# Designing a minibinder for an Erythrobacteraceae STAS/SEC14 domain-containing protein

Target sequence: MAITDRIVSARLNEEHGELHYRCGGLWDEHSIDELFDCLNRASEPLVRARKPIYALGDFTTAMPQVRATAEKIGAHLRNAKEFGLERMAIYGAPILMRMQYKRFAPDVNVEFFDTKGQALNWLREGR

Starting binder sequence: MPRRMTESELIAALIAELEEMLDEILDELADDDFDDDSPETIRFIYALMDYIRYLRRRFRRSR

Computed backbone of the complex, before any changes:
Amino acid sequence: MAITDRIVSARLNEEHGELHYRCGGLWDEHSIDELFDCLNRASEPLVRARKPIYALGDFTTAMPQVRATAEKIGAHLRNAKEFGLERMAIYGAPILMRMQYKRFAPDVNVEFFDTKGQALNWLREGR
Amino acid sequence: MPRRMTESELIAALIAELEEMLDEILDELADDDFDDDSPETIRFIYALMDYIRYLRRRFRRSR
């Protein structure tokens, strides 16, 4: 599997009201819509119920994106915040992915962790 | 004319974006208003330079 191979999967953890997703690879500004559609479909029950969304992202195969794609990701995150995204915990992200992500989504409550367990502990704090 | 980019075009565009990010960070370090010239920022700069070199080497072998 090449590092640029696109992957996305998402599911709703109904017990905790959490969107658990994984993404990776190199996207262009057209193909990134597939990633957004995947996340939007999985989170739809929470959006319809007007419940807060707590997201857990597996970024172990993620990589930095071209500018147009990064800008679209930032716009999608700002829109998700308007529809109830409360926190996003990301684990396994390479350092450059973390740096790029923060530059394009500064107003989203996102934290980065080495492990899934650390990410889940933070994501569930004070709930 | 919107069309899908080839992998080669995407990699070239990614390298260009990372080079611009490097330039921006270096300009920020030269600016007295920048408030994060920590060792962590320096590590990001080195990681960025290494990744650009990696991409140039890794994808030079593809057509």
């Amino acid at each position: 599997m090449a590092i640029t191979d696109r992957i996305v999967s998402a599911r709703l953890n109904e017990e905790h009201g959490e969107l658990h997703y994984r993404c990776g690879g190199l996207w262009d500004e057209h193909s990134i819509d597939e990633l957004f559609d995947c996340l939007n479909r999985a989170s739809e029950p929470l959006v319809r119920a007007r419940k807060p969304i707590y997201a857990l992202g597996d970024f172990t195969t993620a990589m930095p994106q071209v500018r147009a794609t990064a800008e679209k990701i930032g716009a999608h995150l700002r829109n998700a915040k308007e529809f109830g995204l409360e926190r996003m915990a990301i684990y396994g992200a390479p350092i450059l992915m973390r740096m790029q992500y923060k530059r394009f989504a500064p107003d989203v409550n996102v934290e980065f962790f080495d492990t899934k367990g650390q990410a889940l502990n933070w994501l569930r704090e004070g709930r | 004319m919107p069309r899908r980019m080839t992998e080669s075009e995407l990699i070239a565009a990614l390298i260009a974006e990372l080079e611009e990010m490097l330039d921006e960070i270096l300009d920020e370090l030269a600016d007295d208003d920048f408030d994060d010239d920590s060792p962590e920022t320096i590590r990001f700069i080195y990681a960025l330079m290494d990744y650009i070199r990696y991409l140039r080497r890794r994808f030079r072998r593809s057509r």

Every structure and outcome here is a computed prediction, with no binding experiment behind it.

## Contacts along binder helices 1 and 3

Problem: Up, down or flat: predicted binding after changing binder glutamate 17 to arginine?

Solution: Down, sharply. In helix 1, Glu17 lies against target Arg67 and forms a salt bridge with it. The variant cannot be placed reliably on the target, plausibly because two positive charges now face each other. The starting design remains the baseline, the best design so far, on which the next variant is built.

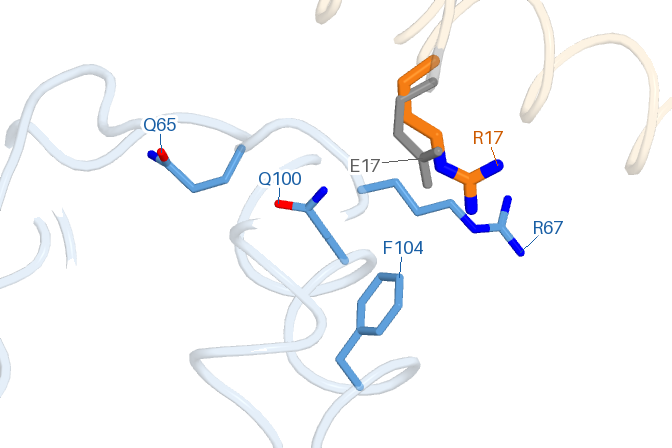
Glutamate 17 to arginine, with the old side chain gray, the new one orange, and target Gln65, Arg67, Gln100 and Phe104 blue. In every panel, a dashed line is a polar contact in that particular model; the description keeps to bonds found in a majority of the models.

Problem: Choose one predicted label for binder leucine 48 to phenylalanine: beneficial, detrimental or neutral.

Solution: Detrimental. Leu48, in helix 3, touches target Leu96 and Met99, whereas the ring keeps only Leu96. Binder Glu28 also loses its salt bridge to target Arg103. The rigid ring may fit poorly among its present neighbours, and the baseline stands.

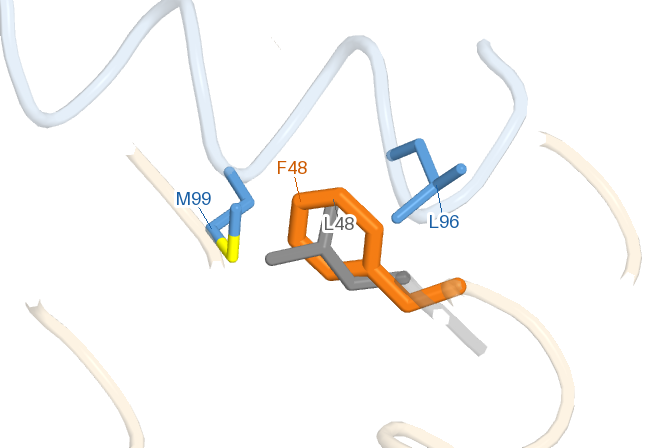
Leucine 48 to phenylalanine, beside target Leu96 and Met99.

Problem: Does changing binder leucine 10 to methionine and glutamate 24 to alanine weaken or strengthen the modelled association?

Solution: It weakens it greatly. In helix 1, Leu10 rests on target Leu26 and Asp28, while Glu24 pairs with target Arg67 and Arg103. The variant yields no trustworthy complex, so altered packing cannot be separated from lost charge pairing. Neither substitution is kept.

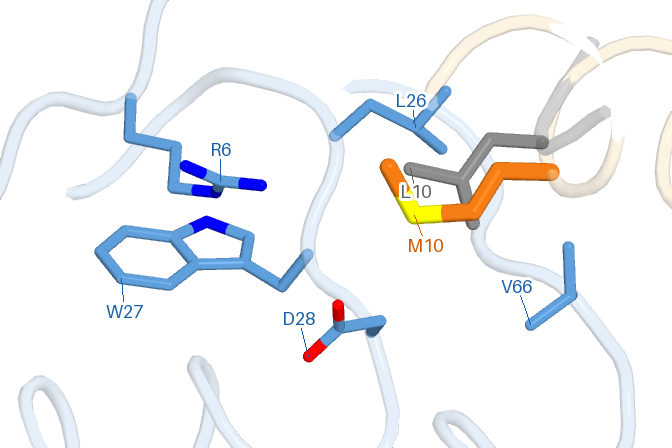
Leucine 10 to methionine, near target Leu26, Trp27 and Asp28.

Problem: Would changing binder tyrosine 51 to phenylalanine make a stronger or a weaker candidate?

Solution: Stronger, the prediction suggests. This helix 3 ring keeps target Pro64 and Leu96 and adds Met63, although binder Met21 and Glu28 lose contact with target Arg103. Removing the hydroxyl probably suits this nonpolar patch, where a polar group is costly to bury. Phe51 joins the baseline.

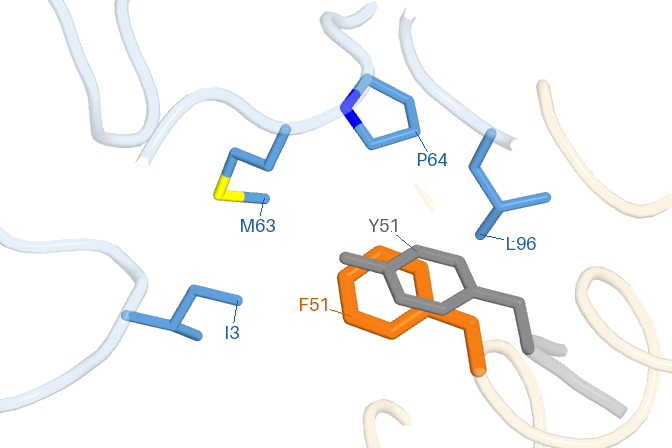
Tyrosine 51 to phenylalanine, among target Ile3, Met63, Pro64 and Leu96.

Problem: With alanine 47 changed to tryptophan, is the binder better described as stronger or weaker than the baseline?

Solution: Much weaker, as modelled. Both side chains reach target Leu96 from helix 3, and binder Ile25 gains target Met99. However, binder Phe51 loses target Met63 and Pro64, and binder Tyr54 loses target Ile3. The bulky indole may lever the helix away, and Ala47 stays.

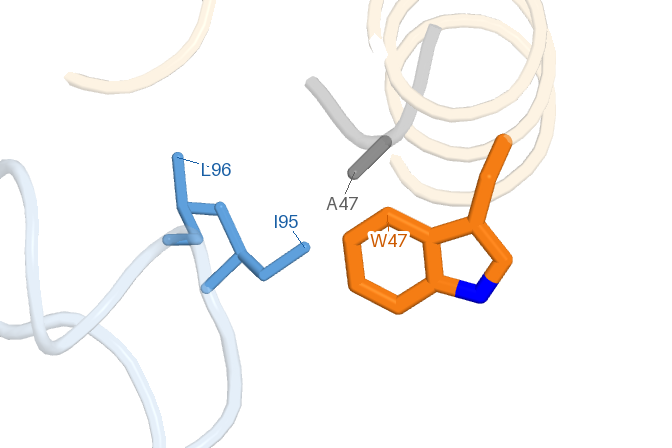
Alanine 47 to tryptophan, beside target Ile95 and Leu96.

## The binder's N-terminal loop and helical face

Problem: What is your best estimate: does changing binder arginine 4 to proline strengthen, weaken or preserve binding?

Solution: It preserves it, by this prediction. The loop residue still touches target His30 but gives up a salt bridge to target Glu34. New contacts from binder Pro2 to target Glu29 and from binder Met5 to target Asp28 may compensate. The baseline is unchanged.

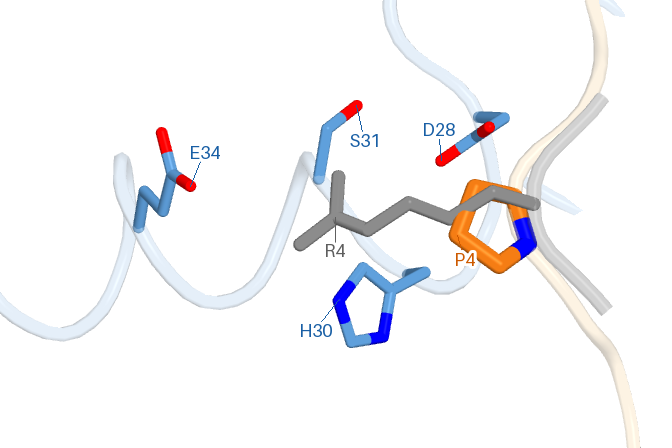
Arginine 4 to proline, near target Asp28, His30, Ser31 and Glu34.

Problem: Up, down or flat: computed binding after changing binder glutamate 7 to isoleucine and leucine 14 to valine?

Solution: Down. In helix 1, Ile7 settles against target Thr4, which Glu7 only grazes. Leu14 spans target Leu26, Pro64, Gln65 and Val66, but the shorter valine misses Pro64, and binder Tyr54 loses target Ile3. Reduced reach is a plausible cause, though the substitutions are not tested separately. Both are dropped.

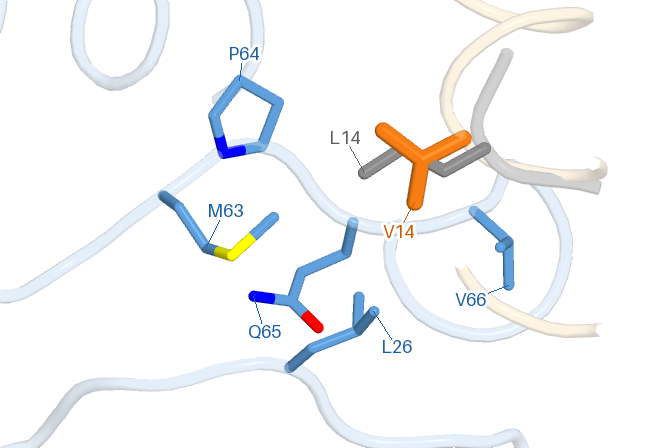
Leucine 14 to valine, among target Leu26, Pro64, Gln65 and Val66.

Problem: Is changing binder leucine 48 to tyrosine and arginine 58 to leucine predicted to be beneficial, detrimental or neutral?

Solution: Strongly detrimental. Tyr48 keeps the contact with target Leu96, but binder Ala47 loses it. Further along helix 3, Leu58 cannot reproduce the arginine's hydrogen bond to target Thr4. Either that loss or a hydroxyl on a nonpolar surface could be responsible, and the baseline stands.

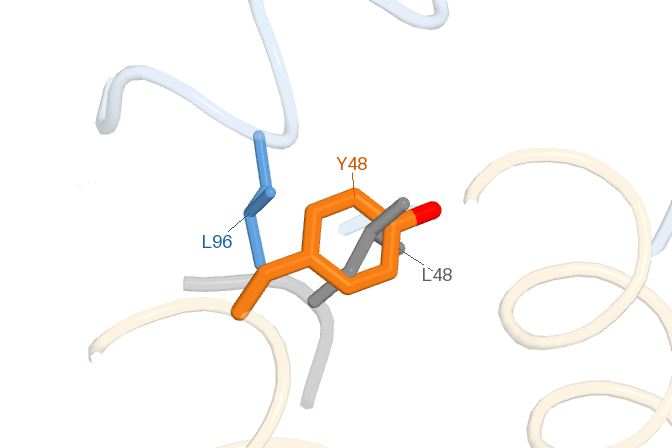
Leucine 48 to tyrosine, beside target Leu96.

Problem: Does changing binder proline 2 to glutamine and glutamate 17 to tyrosine weaken or strengthen the predicted association?

Solution: It does neither. Loop position 2 only brushes target Glu29 and His30 in either form. Tyr17 forfeits the salt bridge but lies against target Val66 and Arg67, so packing may stand in for charge pairing. Neither substitution is carried forward.

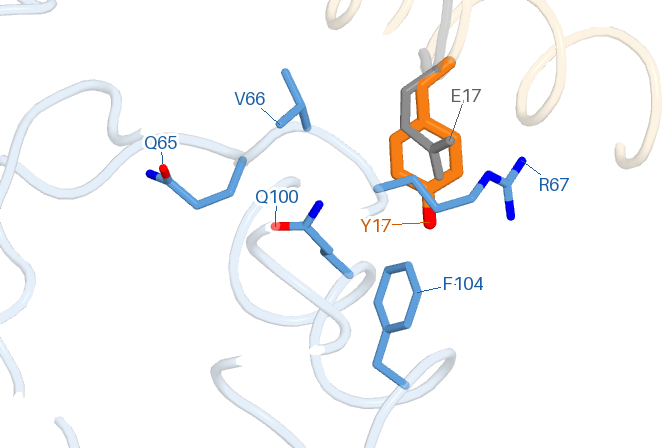
Glutamate 17 to tyrosine, near target Gln65, Val66 and Arg67.

Problem: Would changing binder leucine 14 to glutamine give a stronger or a weaker candidate?

Solution: Far weaker, it seems from the model. Leu14 nestles against target Leu26, Pro64, Gln65 and Val66, whereas Gln14 scarcely reaches Leu26 and the binder sits differently. A polar amide probably cannot anchor this largely nonpolar site. Leu14 stays.

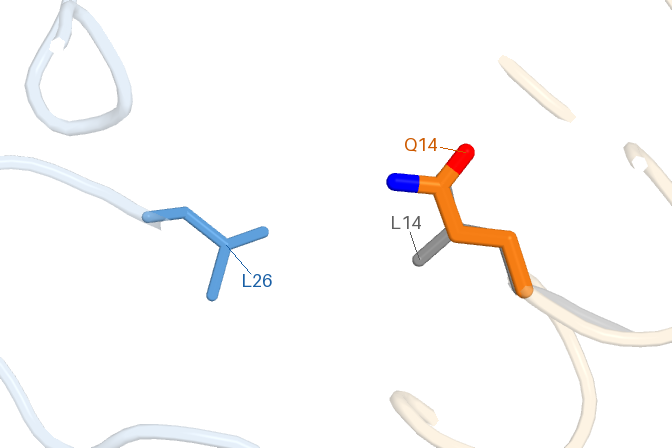
Leucine 14 to glutamine near target Leu26, with the old binder laid onto the new pose.

## Around target Met99 and the Pro64 loop

Problem: With phenylalanine 44 changed to glutamine, which describes the binder better: stronger than the baseline, or weaker?

Solution: A stronger binder, as predicted. From helix 3, Phe44 touches target Leu96 and Met99, while Gln44 touches Ile95 and Met99. Binder Met21 also gains target Met99. A slimmer, flexible side chain may let its neighbours settle while its amide stays near water. Gln44 joins Phe51 in the baseline.

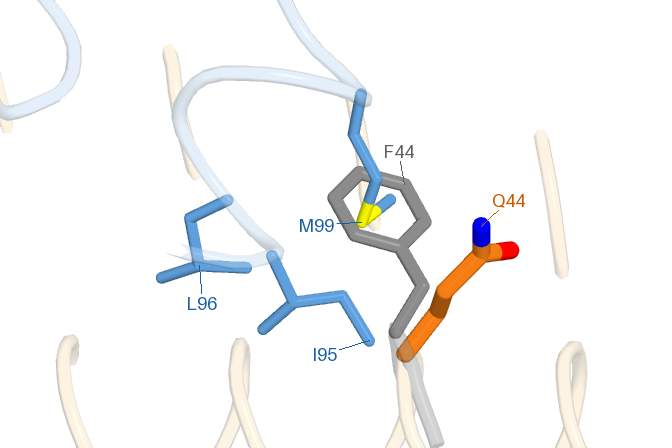
Phenylalanine 44 to glutamine, beside target Ile95, Leu96 and Met99.

Problem: By your estimate, does changing binder leucine 14 to serine and alanine 47 to tyrosine strengthen, weaken or preserve binding?

Solution: It weakens it severely, by this computation. Leu14 covers target Leu26, Pro64 and Gln65, and Ala47 meets target Leu96, but the variant finds no dependable placement. Both substitutions echo earlier setbacks, polarity at 14 and a large ring at 47, so either could contribute. Neither is kept.

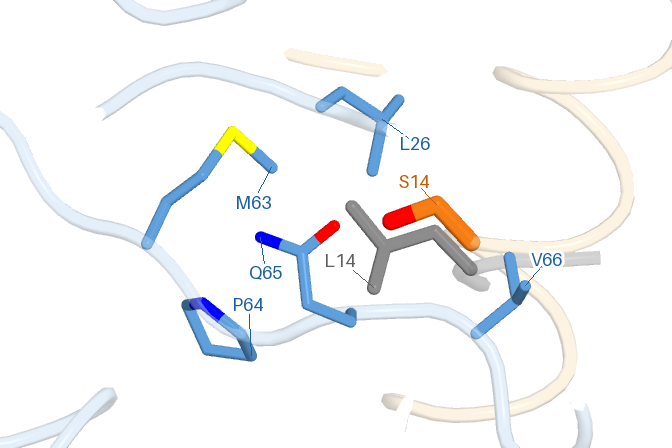
Leucine 14 to serine, among target Leu26, Pro64, Gln65 and Val66.

Problem: Up, down or flat: expected binding after changing binder arginine 3 to glycine and alanine 47 to isoleucine?

Solution: Flat. Loop position 3 hardly meets target His30 either way. Ile47 keeps target Leu96 and adds Ile95, which binder Gln44 loses, while binder Arg58 gains a hydrogen bond to target Thr4. This looks like an even trade, suggesting room for moderate bulk at 47. The baseline stands.

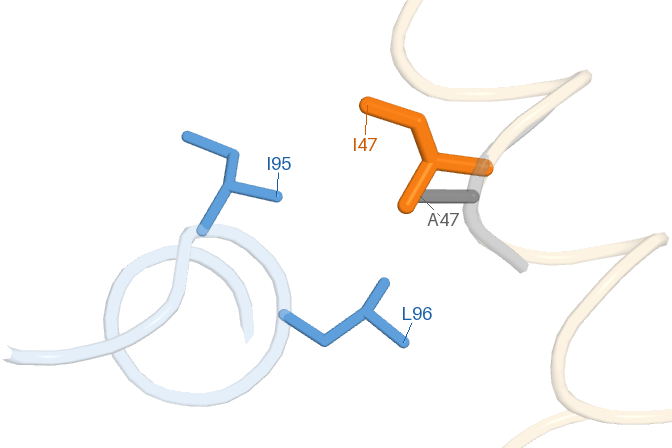
Alanine 47 to isoleucine, beside target Ile95 and Leu96.

## Around target Arg67 and Arg103

Problem: Choose a predicted label for binder glutamate 17 to serine with glutamate 24 to valine: beneficial, detrimental or neutral.

Solution: Neutral. The glutamates' salt bridges to target Arg67 and Arg103 disappear, but Ser17 touches target Val66 and Arg67 and hydrogen-bonds to the latter's backbone. Val24 only skims Arg103, which now packs against binder Ile25 and pairs with binder Glu28. The original bridges thus appear replaceable, though neither substitution is adopted.

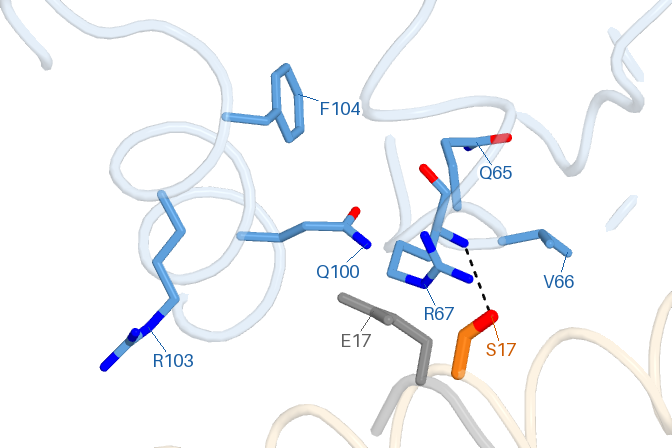
Glutamate 17 to serine, near target Val66, Arg67 and Arg103.

Problem: Does changing binder methionine 21 to tryptophan and leucine 48 to phenylalanine weaken or strengthen the computed association?

Solution: It strengthens it. Trp21, in helix 1, keeps target Met99, Gln100 and Arg103, and Phe48 keeps target Leu96 and Met99. Nearby contacts shift: binder Glu7 gains a hydrogen bond to target Thr4, and binder Leu14 exchanges target Leu26 for Val66.

Broader rings may cover the same partners more fully. Phe48 alone is unfavorable in the starting design, but its surroundings now include Gln44 and Phe51, so neither substitution can take sole credit. Both enter the baseline.

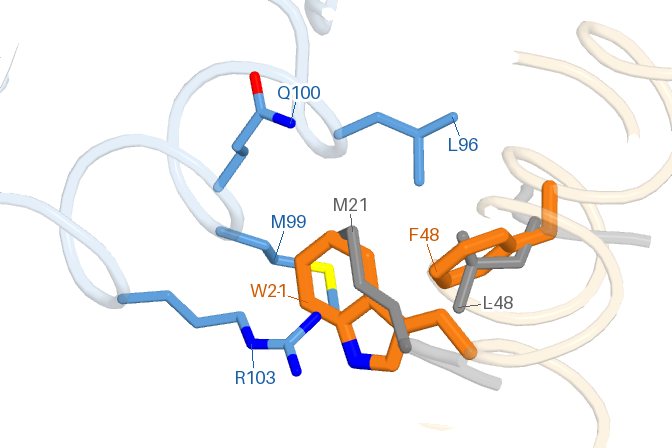
Methionine 21 to tryptophan and leucine 48 to phenylalanine, with target Leu96, Met99, Gln100 and Arg103.

## Beside target Val66

Problem: Would changing binder alanine 13 to valine make a stronger or a weaker candidate?

Solution: Neither; it seems equivalent in the prediction. In helix 1, Val13 rests on target Val66, which alanine only just reaches, while binder Gln44 loses target Ile95. The added contact brings no evident net benefit, and Ala13 stays.

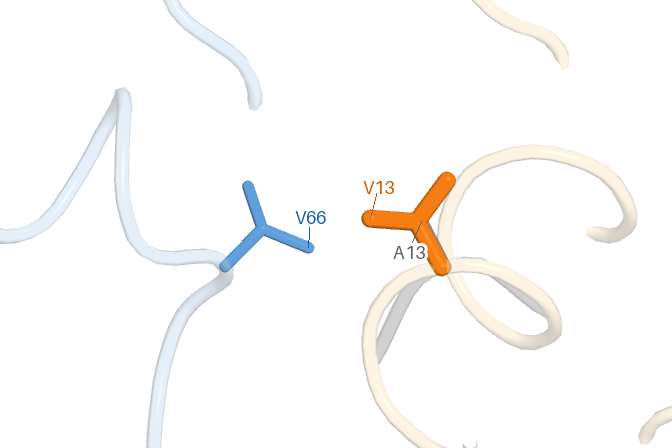
Alanine 13 to valine, beside target Val66.

Problem: With leucine 14 changed to phenylalanine, is the binder stronger than the baseline, or weaker?

Solution: Far weaker, as modelled. Leu14 touches target Pro64, Gln65 and Val66, whereas the ring meets Leu26, Met63 and Pro64. Binder Glu7, Gln44 and Ala47 lose target Thr4, Met99 and Leu96 respectively, although other binder residues gain contacts with the latter two. The ring may be too bulky to fit without shifting the interface, so Leu14 is retained.

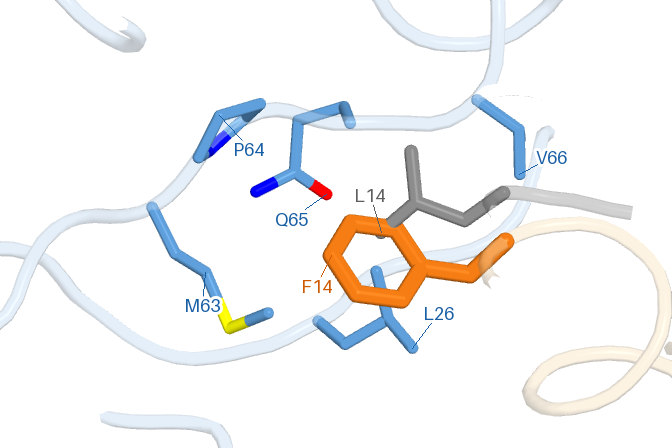
Leucine 14 to phenylalanine, among target Leu26, Met63, Pro64, Gln65 and Val66.

## The whole interface

The best design carries methionine 21 to tryptophan, phenylalanine 44 to glutamine, leucine 48 to phenylalanine and tyrosine 51 to phenylalanine. It is predicted to be far better than the start, with a confidently modelled interface.

Final binder sequence: MPRRMTESELIAALIAELEEWLDEILDELADDDFDDDSPETIRQIYAFMDFIRYLRRRFRRSR

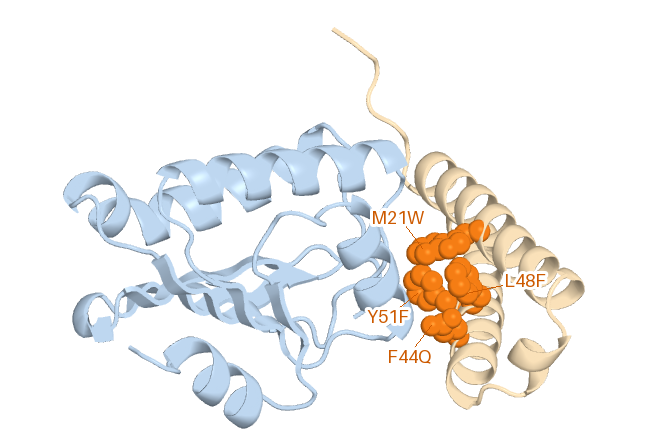
The final complex, with the target pale blue, the binder pale orange and the side chains that differ from the start as orange spheres.

The predictions favor a closely fitted nonpolar center. Binder position 14 prefers leucine against target Pro64, Gln65 and Val66, and position 51 prefers phenylalanine against target Met63, Pro64 and Leu96. Along the target's helical stretch from Ile95 to Arg103, they favor binder Trp21 and Phe48 together, glutamine at 44, and alanine or isoleucine at 47.

Around this center, binder Leu10 covers target Leu26 and Asp28, binder Tyr54 holds target Ile3, and binder Glu7 and Arg58 hydrogen-bond to target Thr4, although no variant isolates their contributions. Binder position 17 accepts glutamate and, in paired substitutions, tyrosine or serine, while the N-terminal loop appears tolerant.

The predictions argue against a positive charge at binder position 17 facing target Arg67, a polar or aromatic side chain at 14, and a large ring at 47.